# Substitutions in an antibody Fv directed at YscW

A tyrosine on an acidic loop marked the binding site on the target, the Vibrio type III secretion chaperone YscW. All structures and changes in binding described here were computed; none was measured.

Target sequence: MKKPLWSGLIFLVALSGCSQSISNSDFSKKSQAQVYGWISIDDYFSPVATRVEVDMCQVINNQCLTSAAQEYKGIQLPIQYSFLISPLQAGDGSMKIRARLLDKGNVVAQSLVEYHFEPGEMRVDIVLSSVKN

Starting Fv: VH: EVQLQQSGAELVKPGASVKISCKASGYTFTTYHMNWVKQSRGKSLEWIGYIKPRDDSTNYNQRFKGKATLTVDKSSSTAYIQLNSLTSEDSAVYYCARLLIPGGIGLDYWGQGTSVTVSS VL: DIVMTQTTSSLSASLGDRVTISCRASQDINNRLNWYQQKPDGTVKLLLYYANNLQSGVPSRFSGSGSGTDYSLTISNLEPEDIATYYCQQYGNPPVTFGGGTKLEIK

Backbone model:
Amino acid sequence: MKKPLWSGLIFLVALSGCSQSISNSDFSKKSQAQVYGWISIDDYFSPVATRVEVDMCQVINNQCLTSAAQEYKGIQLPIQYSFLISPLQAGDGSMKIRARLLDKGNVVAQSLVEYHFEPGEMRVDIVLSSVKN
Amino acid sequence: EVQLQQSGAELVKPGASVKISCKASGYTFTTYHMNWVKQSRGKSLEWIGYIKPRDDSTNYNQRFKGKATLTVDKSSSTAYIQLNSLTSEDSAVYYCARLLIPGGIGLDYWGQGTSVTVSS
Amino acid sequence: DIVMTQTTSSLSASLGDRVTISCRASQDINNRLNWYQQKPDGTVKLLLYYANNLQSGVPSRFSGSGSGTDYSLTISNLEPEDIATYYCQQYGNPPVTFGGGTKLEIK
Repeated sequence: MKKPLWSGLIFLVALSGCSQSISNSDFSKKSQAQVYGWISIDDYFSPVATRVEVDMCQVINNQCLTSAAQEYKGIQLPIQYSFLISPLQAGDGSMKIRARLLDKGNVVAQSLVEYHFEPGEMRVDIVLSSVKN
Repeated sequence: EVQLQQSGAELVKPGASVKISCKASGYTFTTYHMNWVKQSRGKSLEWIGYIKPRDDSTNYNQRFKGKATLTVDKSSSTAYIQLNSLTSEDSAVYYCARLLIPGGIGLDYWGQGTSVTVSS
Repeated sequence: DIVMTQTTSSLSASLGDRVTISCRASQDINNRLNWYQQKPDGTVKLLLYYANNLQSGVPSRFSGSGSGTDYSLTISNLEPEDIATYYCQQYGNPPVTFGGGTKLEIK
């Protein structure tokens, strides 16, 4: 897949013609990304856990700075998740999705998935791996 | 096109064993769990268990431990179920079915079924 | 084991009808429920997963609803190819179990 272009979004609005009626909310919707999918364990049955944490983060200096976060309580995998991400939340577009399954405050499974910002909908399914033997 | 092709019908005597094959095509065999499901006449579907082709690990319904043994041959993309010490209660149609895990969990493709008849 | 009960074992309906098939779990399965269609020739097909998600290639006249212990499959505008037996299946608690099935026939 071709790498998304950085500020092409603003350039694309200009290239979409002389439309003078594009509102800020219409532009914001067209420039946003919806990232959605499933979070699962590699089995029918997951351990009972207290919550799942899902973070979208910008990668800056090899560090994950959270731009958006969601939490799902009383959890048995699989579950569905969804984020709506603006260009500002994406930084240069290099992002990661971090998903963690917690039992009583302890991370028991997790995954870190690469995501590059691209306006529109993108399905990203995440399969968690256990953090200990 | 995902396809699961099962071996033909079996007529066997009580006490014998039978081995049913399920040849997979149209997908990467090692990325999906292969399930087996029993359907007796006049009864519902019963989940037997699954095998993970990647590492041969299995998860059995407790009712079928000792009755059924699940194996795979990765080189031929074929899953097997062996049924031991057959009785008339083992007469059924046996299905293989692929488990889709990325995403919602479900048996998204099924074989055509293999009829096993134990003559008693 | 979680017992899955489909109270109606056989159901007759006319073409074009709206049909609802019920499934009850013996304990809360938190939407870990799938629906399968078995044609008279034995062919089995996944219709819905996670209670109400339509599997790819399944007509939109099929829909699912429910939560907790009570779930339903609805077929709107019944067509001849919908003659089949319908099974619910839970994966909320081991082992995986199926309902007894509901056979759908055309009047």

Antibody residues are labelled HC (heavy chain) or LC (light chain) and numbered sequentially along each chain; unlabelled residues belong to the target. Initially, both chains surrounded Tyr44, polar HC residues met Asp42 and Asp43, and the LC reached Trp38, Phe45, Gln76 and Pro78. Each trial modified the best design so far, called the parent.

## Trial 1: HC Gly103Leu, LC Tyr49Thr and LC Tyr91His

These three substitutions sharply reduced predicted binding. In the parent, HC Gly103 of CDR-H3 lay near Trp38 and Asp125, framework LC Tyr49 rested against Trp38, and LC Tyr91 of CDR-L3 flanked Tyr44. The variant could not be placed reliably, so crowding by leucine and loss of aromatic surface remained only possible causes.

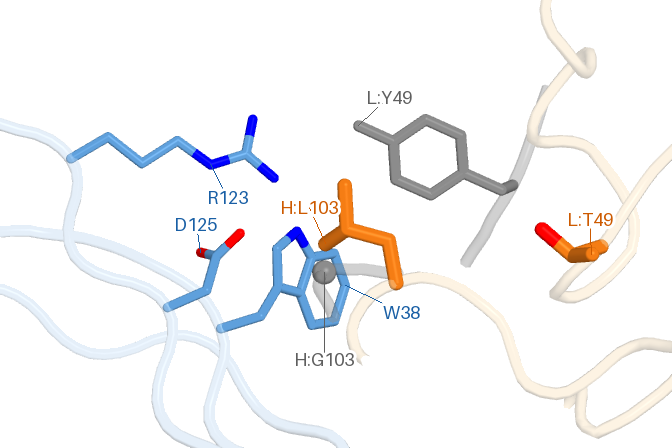
HC Gly103Leu and LC Tyr49Thr near Trp38, Arg123 and Asp125, with old side chains gray, new ones orange and target residues blue. Only one of the repeated predictions is pictured each time, with dashes for its possible hydrogen bonds; a bond that most other predictions lack is treated as absent in the text.

## Trial 2: HC Ile101Val and LC Gly92Ser

This pair was predicted to be deleterious. The shorter HC Val101 in CDR-H3 kept the backbone hydrogen bond to Ser40 but exchanged contact with Asp43 for Val127. LC Ser92, like the glycine, only grazed Phe45 and Gln76. LC Val96 lost its contact with Phe45, which may have contributed.

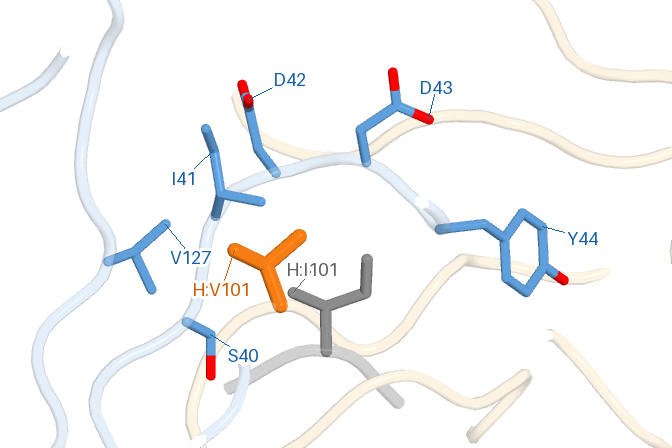
HC Ile101Val beside Ser40, Asp42, Asp43 and Val127.

## Trial 3: HC His33Lys and LC Tyr91Trp

Together, these substitutions were expected to hurt badly. HC His33 of CDR-H1 had hydrogen-bonded to Asp42, and LC Tyr91 had lain against Tyr44. Lysine can pair with aspartate and tryptophan is still aromatic, yet no dependable complex emerged. Shape may have mattered more than chemical class.

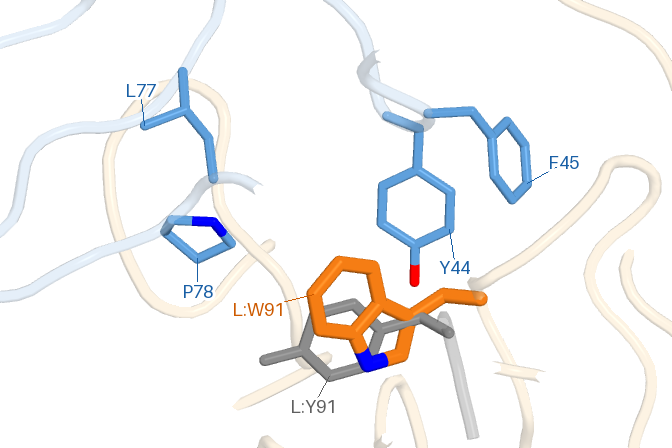
LC Tyr91Trp near Tyr44, Phe45 and Pro78.

## Trial 4: HC Leu99Ile, HC Gly103Tyr and LC Arg32Tyr

This variant was a far poorer predicted binder. It altered the branching of HC Leu99 beside Tyr44, put a ring in place of HC Gly103, and removed the CDR-L1 arginine that bonded to the Gln76 backbone. Its placement was too uncertain to separate these effects.

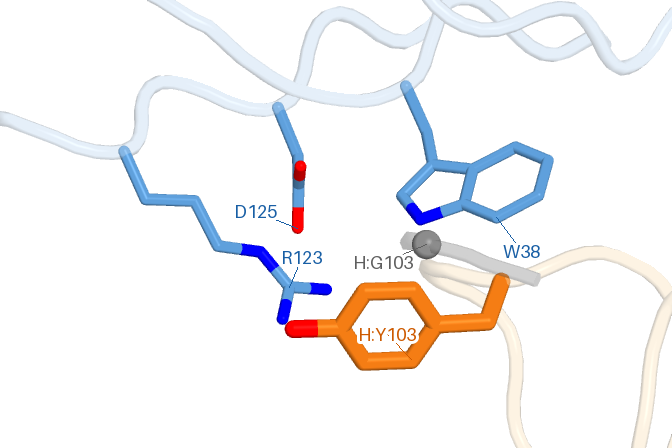
HC Gly103Tyr near Trp38, Arg123 and Asp125, with the variant laid onto the parent's pose.

## Trial 5: LC Asn53His and LC Pro94Ser

Predicted binding was improved by this pair. In CDR-L2, LC Asn53 had scarcely reached Trp38 and Gln80, whereas histidine leaned against the first and hydrogen-bonded to the second, as suits a polar aromatic ring. LC Ser94 preserved the proline's contact with Phe45. Although neither substitution was tested alone, both were carried forward.

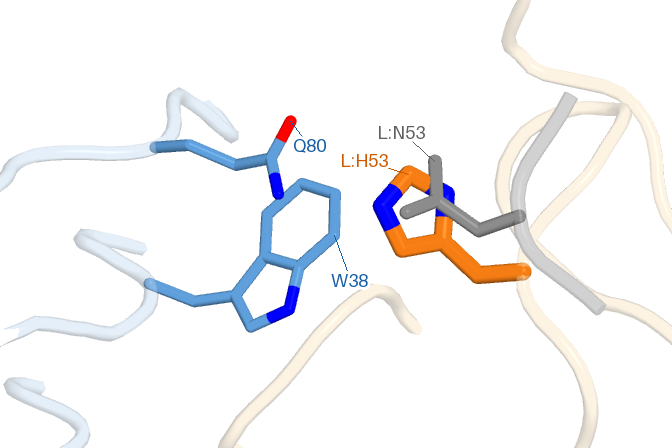
LC Asn53His beside Trp38 and Gln80.

## Trial 6: HC Ile101Val, HC Pro102Thr and HC Leu107Phe

These CDR-H3 substitutions were predicted to be strongly deleterious. HC Val101 bonded to Ser40 through its backbone but left Asp42 and Asp43, while HC Thr102 touched Val127 as proline had. HC Phe107 pressed against Tyr44, which leucine had only approached, and LC Gln89 gained a bond there. However, HC Asn35 and HC Trp47 both lost Tyr44, suggesting that the larger ring disturbed its pocket.

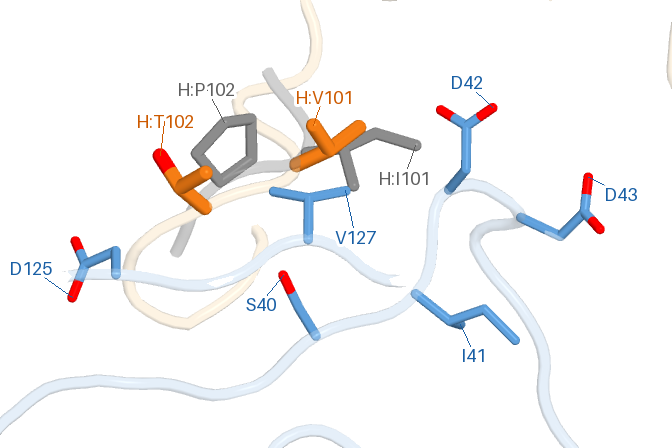
HC Ile101Val and HC Pro102Thr near Ser40, Asp42, Asp43 and Val127.

## Trial 7: HC Pro102Thr and LC Asn93Ser

The two substitutions gave a poorer predicted binder. HC Thr102 retained Val127, and LC position 93 stayed at the fringe of Phe45. HC Ile101 lost Asp43, perhaps because removing proline loosened the loop, but the contacts explained little.

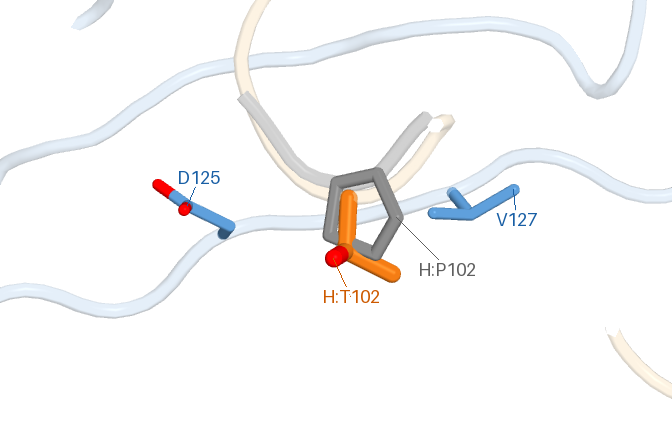
HC Pro102Thr beside Asp125 and Val127.

## Trial 8: HC Leu99Ile and LC Tyr91Asp

Predicted binding was greatly reduced when these neighbours of Tyr44 were replaced together. No trustworthy arrangement was found. Aspartate removed a ring and brought negative charge toward an acidic loop, a plausible penalty, though the isoleucine could also have contributed.

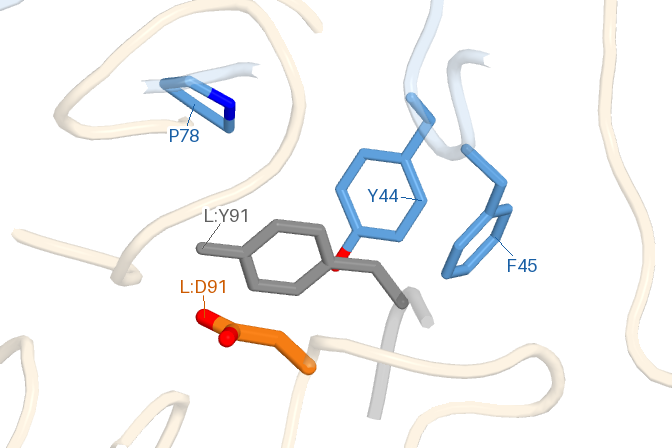
LC Tyr91Asp near Tyr44, Phe45 and Pro78.

## Trial 9: HC Pro102Thr, HC Leu107Phe and LC Gly92Ser

This combination was expected to hurt considerably. HC Thr102 kept Val127, LC Ser92 gained a backbone hydrogen bond to Gln76, and HC Phe107 only brushed Tyr44. As in trial 6, HC Asn35 and HC Trp47 lost Tyr44. Those losses had not accompanied threonine in trial 7, which cast suspicion on the phenylalanine.

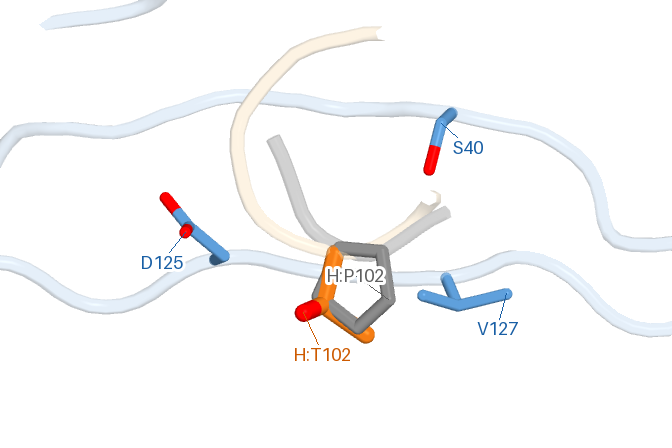
HC Pro102Thr near Ser40, Asp125 and Val127.

## Trial 10: HC Ile101Val, HC Pro102Thr and LC Val96Ala

This set was predicted to be beneficial. HC Val101 and HC Thr102 behaved as in trial 6, while the smaller LC Ala96 in CDR-L3 still touched Tyr44 and Phe45. HC Asn35 lost its bond to Tyr44, but HC Trp47 reached Phe45, HC Lys52 bonded to the Asp42 backbone, and the HC Gly103 backbone bonded to Trp38.

Both HC substitutions had appeared in poorer variants, so their value apparently depended on context; alanine may have let the aromatic pair settle differently. All three entered the parent.

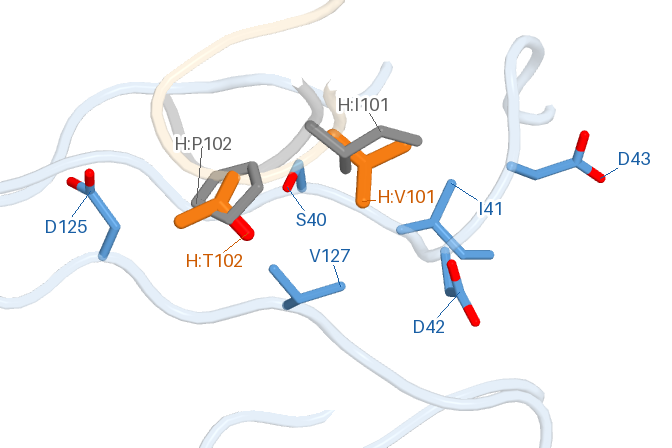
HC Ile101Val and HC Pro102Thr near Ser40, Asp42, Asp125 and Val127.

## Trial 11: HC Leu100Glu

This single substitution improved predicted binding. Neither side chain made lasting contact with the target. Next door, HC Val101 gained Ile41, Asp42 and Asp43, although some contacts with Tyr44 and Trp38 disappeared elsewhere. The effect was probably indirect, through the conformation of CDR-H3. The glutamate was retained.

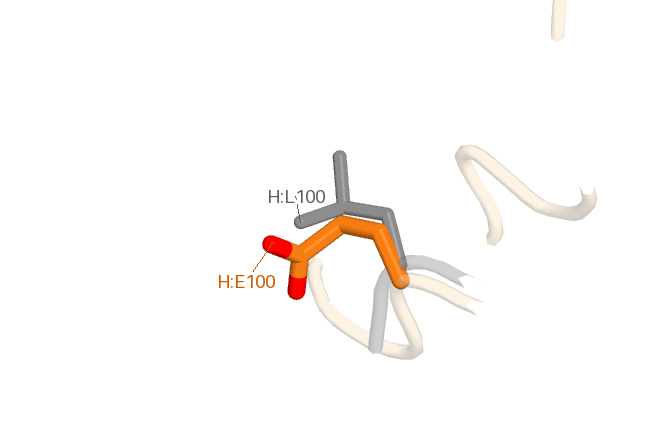
HC Leu100Glu, with no target residue close enough to be drawn.

## Trial 12: HC Glu100Leu, HC Val101Thr and LC Ser94Pro

Predicted binding was reduced by these two reversions and the added threonine. HC Leu100 remained clear of the target, and LC Pro94 kept Phe45. The more polar HC Thr101 touched Asp42 and made a backbone bond to Ser40, but gave up Ile41, Asp43 and Val127. Undoing trial 11 could itself have accounted for the decline.

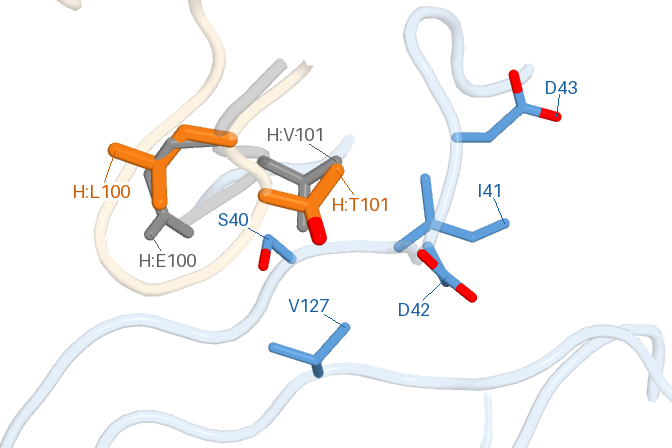
HC Val101Thr and HC Glu100Leu, with Ser40, Ile41, Asp42, Asp43 and Val127.

## Trial 13: LC Arg32Tyr and LC Ser94Met

The pair made a much poorer predicted binder. LC Tyr32 engaged Gln76, Leu77 and Pro78 more extensively than arginine had, and LC Met94 kept Phe45. Meanwhile, LC Tyr50 lost Pro78 and HC His33 lost its bond to the Asp42 backbone. The local gains may have come at the expense of overall fit.

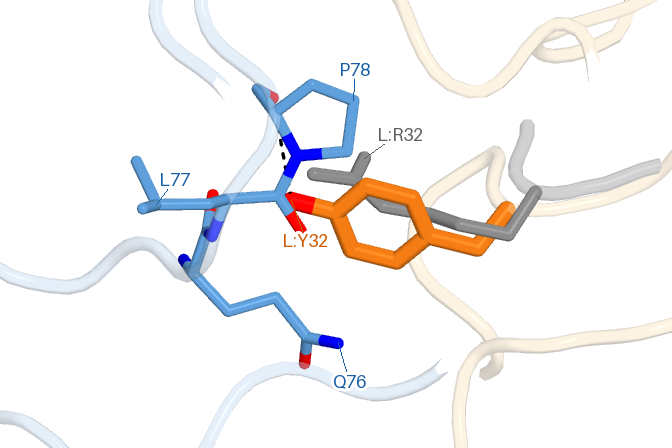
LC Arg32Tyr beside Gln76, Leu77 and Pro78.

## Trial 14: HC Gly104Gln

This substitution alone was predicted to be highly deleterious. The CDR-H3 glycine had skimmed Pro78; glutamine merely approached Arg123. HC Val101 lost Ile41 and Asp42, and HC His33 lost the Asp42 backbone, although HC Ile105 gained Tyr44 and Pro78. Glycine permits backbone angles that other residues resist, so the loop had probably shifted.

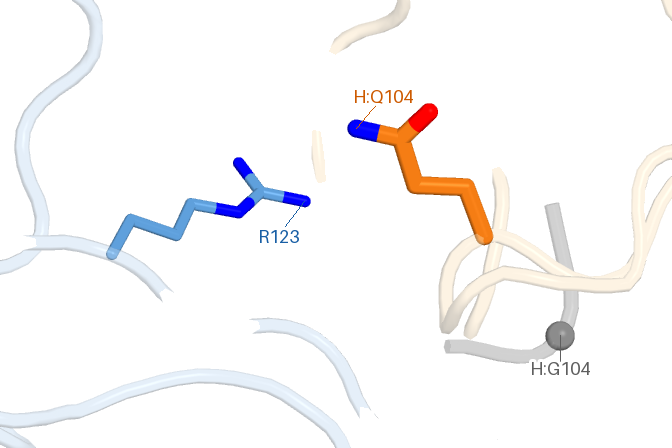
HC Gly104Gln near Arg123, with the parent laid onto the variant's pose.

## Trial 15: HC His33Ile, HC Leu107Ser and LC Ser94Lys

These substitutions were expected to hurt. HC Ile33 touched Asp43 but could not reproduce histidine's hydrogen bonds to Asp42. HC Ser107 fell short of Tyr44, which leucine contacted in this parent, while LC Lys94 maintained contact with Phe45. Both the acidic loop and its tyrosine thus lost partners, a likely source of the decline.

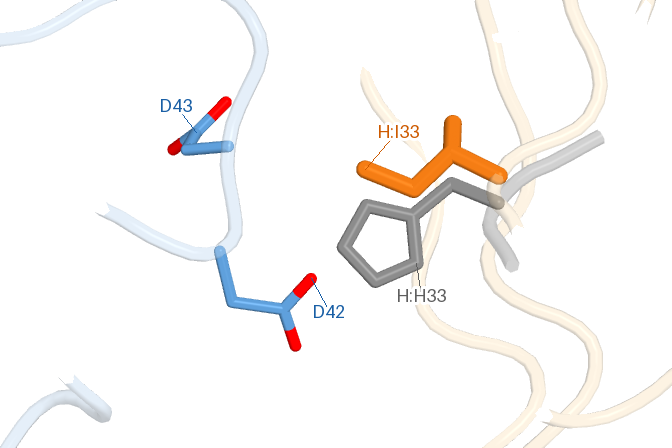
HC His33Ile beside Asp42 and Asp43.

## Trial 16: LC Tyr91Glu and LC Ser94Arg

With these charged substitutions, predicted binding was steeply reduced. LC Glu91 still touched Tyr44 and added a hydrogen bond, and LC Arg94 stayed against Phe45, but HC His33 lost the Asp42 backbone. Burying charges beside aromatic rings may have cost more than the new bond returned.

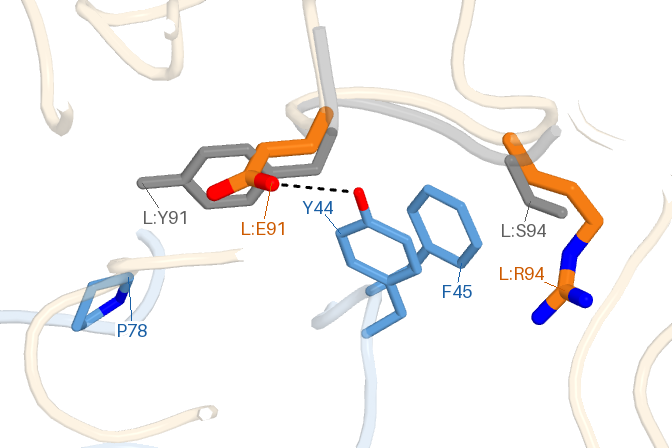
LC Tyr91Glu and LC Ser94Arg near Tyr44, Phe45 and Pro78.

## The final design

The best design came from trial 11 and was a far better predicted binder than the starting Fv, with a confidently modelled interface. It carried HC Leu100Glu, HC Ile101Val, HC Pro102Thr, LC Asn53His, LC Pro94Ser and LC Val96Ala.

Final Fv: VH: EVQLQQSGAELVKPGASVKISCKASGYTFTTYHMNWVKQSRGKSLEWIGYIKPRDDSTNYNQRFKGKATLTVDKSSSTAYIQLNSLTSEDSAVYYCARLEVTGGIGLDYWGQGTSVTVSS VL: DIVMTQTTSSLSASLGDRVTISCRASQDINNRLNWYQQKPDGTVKLLLYYANHLQSGVPSRFSGSGSGTDYSLTISNLEPEDIATYYCQQYGNSPATFGGGTKLEIK

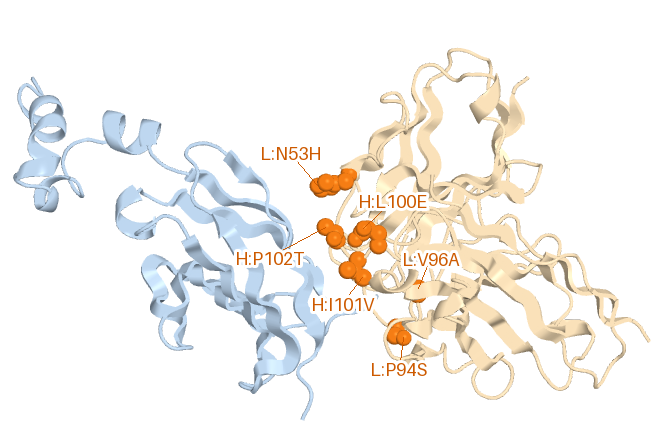
The final complex, with the target pale blue, the Fv pale orange and side chains that differ from the start as orange spheres.

## What the target wants from a binder

The predictions favored enclosing Tyr44 with aromatic HC Trp47, HC Tyr50 and LC Tyr91, aliphatic HC Leu99 and HC Leu107, and hydrogen-bonding LC Gln89. Small LC Ser94 and LC Ala96 suited Phe45. Asp42 and Asp43 took hydrogen-bond donors: HC His33, HC Tyr50 and HC Lys52. LC Tyr50 and LC His53 supplied rings for Trp38, and LC Arg32 bonded to the backbone of Gln76 and Pro78.

In CDR-H3, the favored arrangement was glutamate at 100, compact valine and threonine at 101 and 102, and glycines at 103 and 104. The clearest change to avoid was glutamine at HC 104. Replacing LC Tyr91 or LC Arg32, enlarging HC Gly103, and placing isoleucine at HC 99 or phenylalanine at HC 107 always accompanied large predicted losses, though only in combinations. Extra local contacts did not guarantee better predicted binding.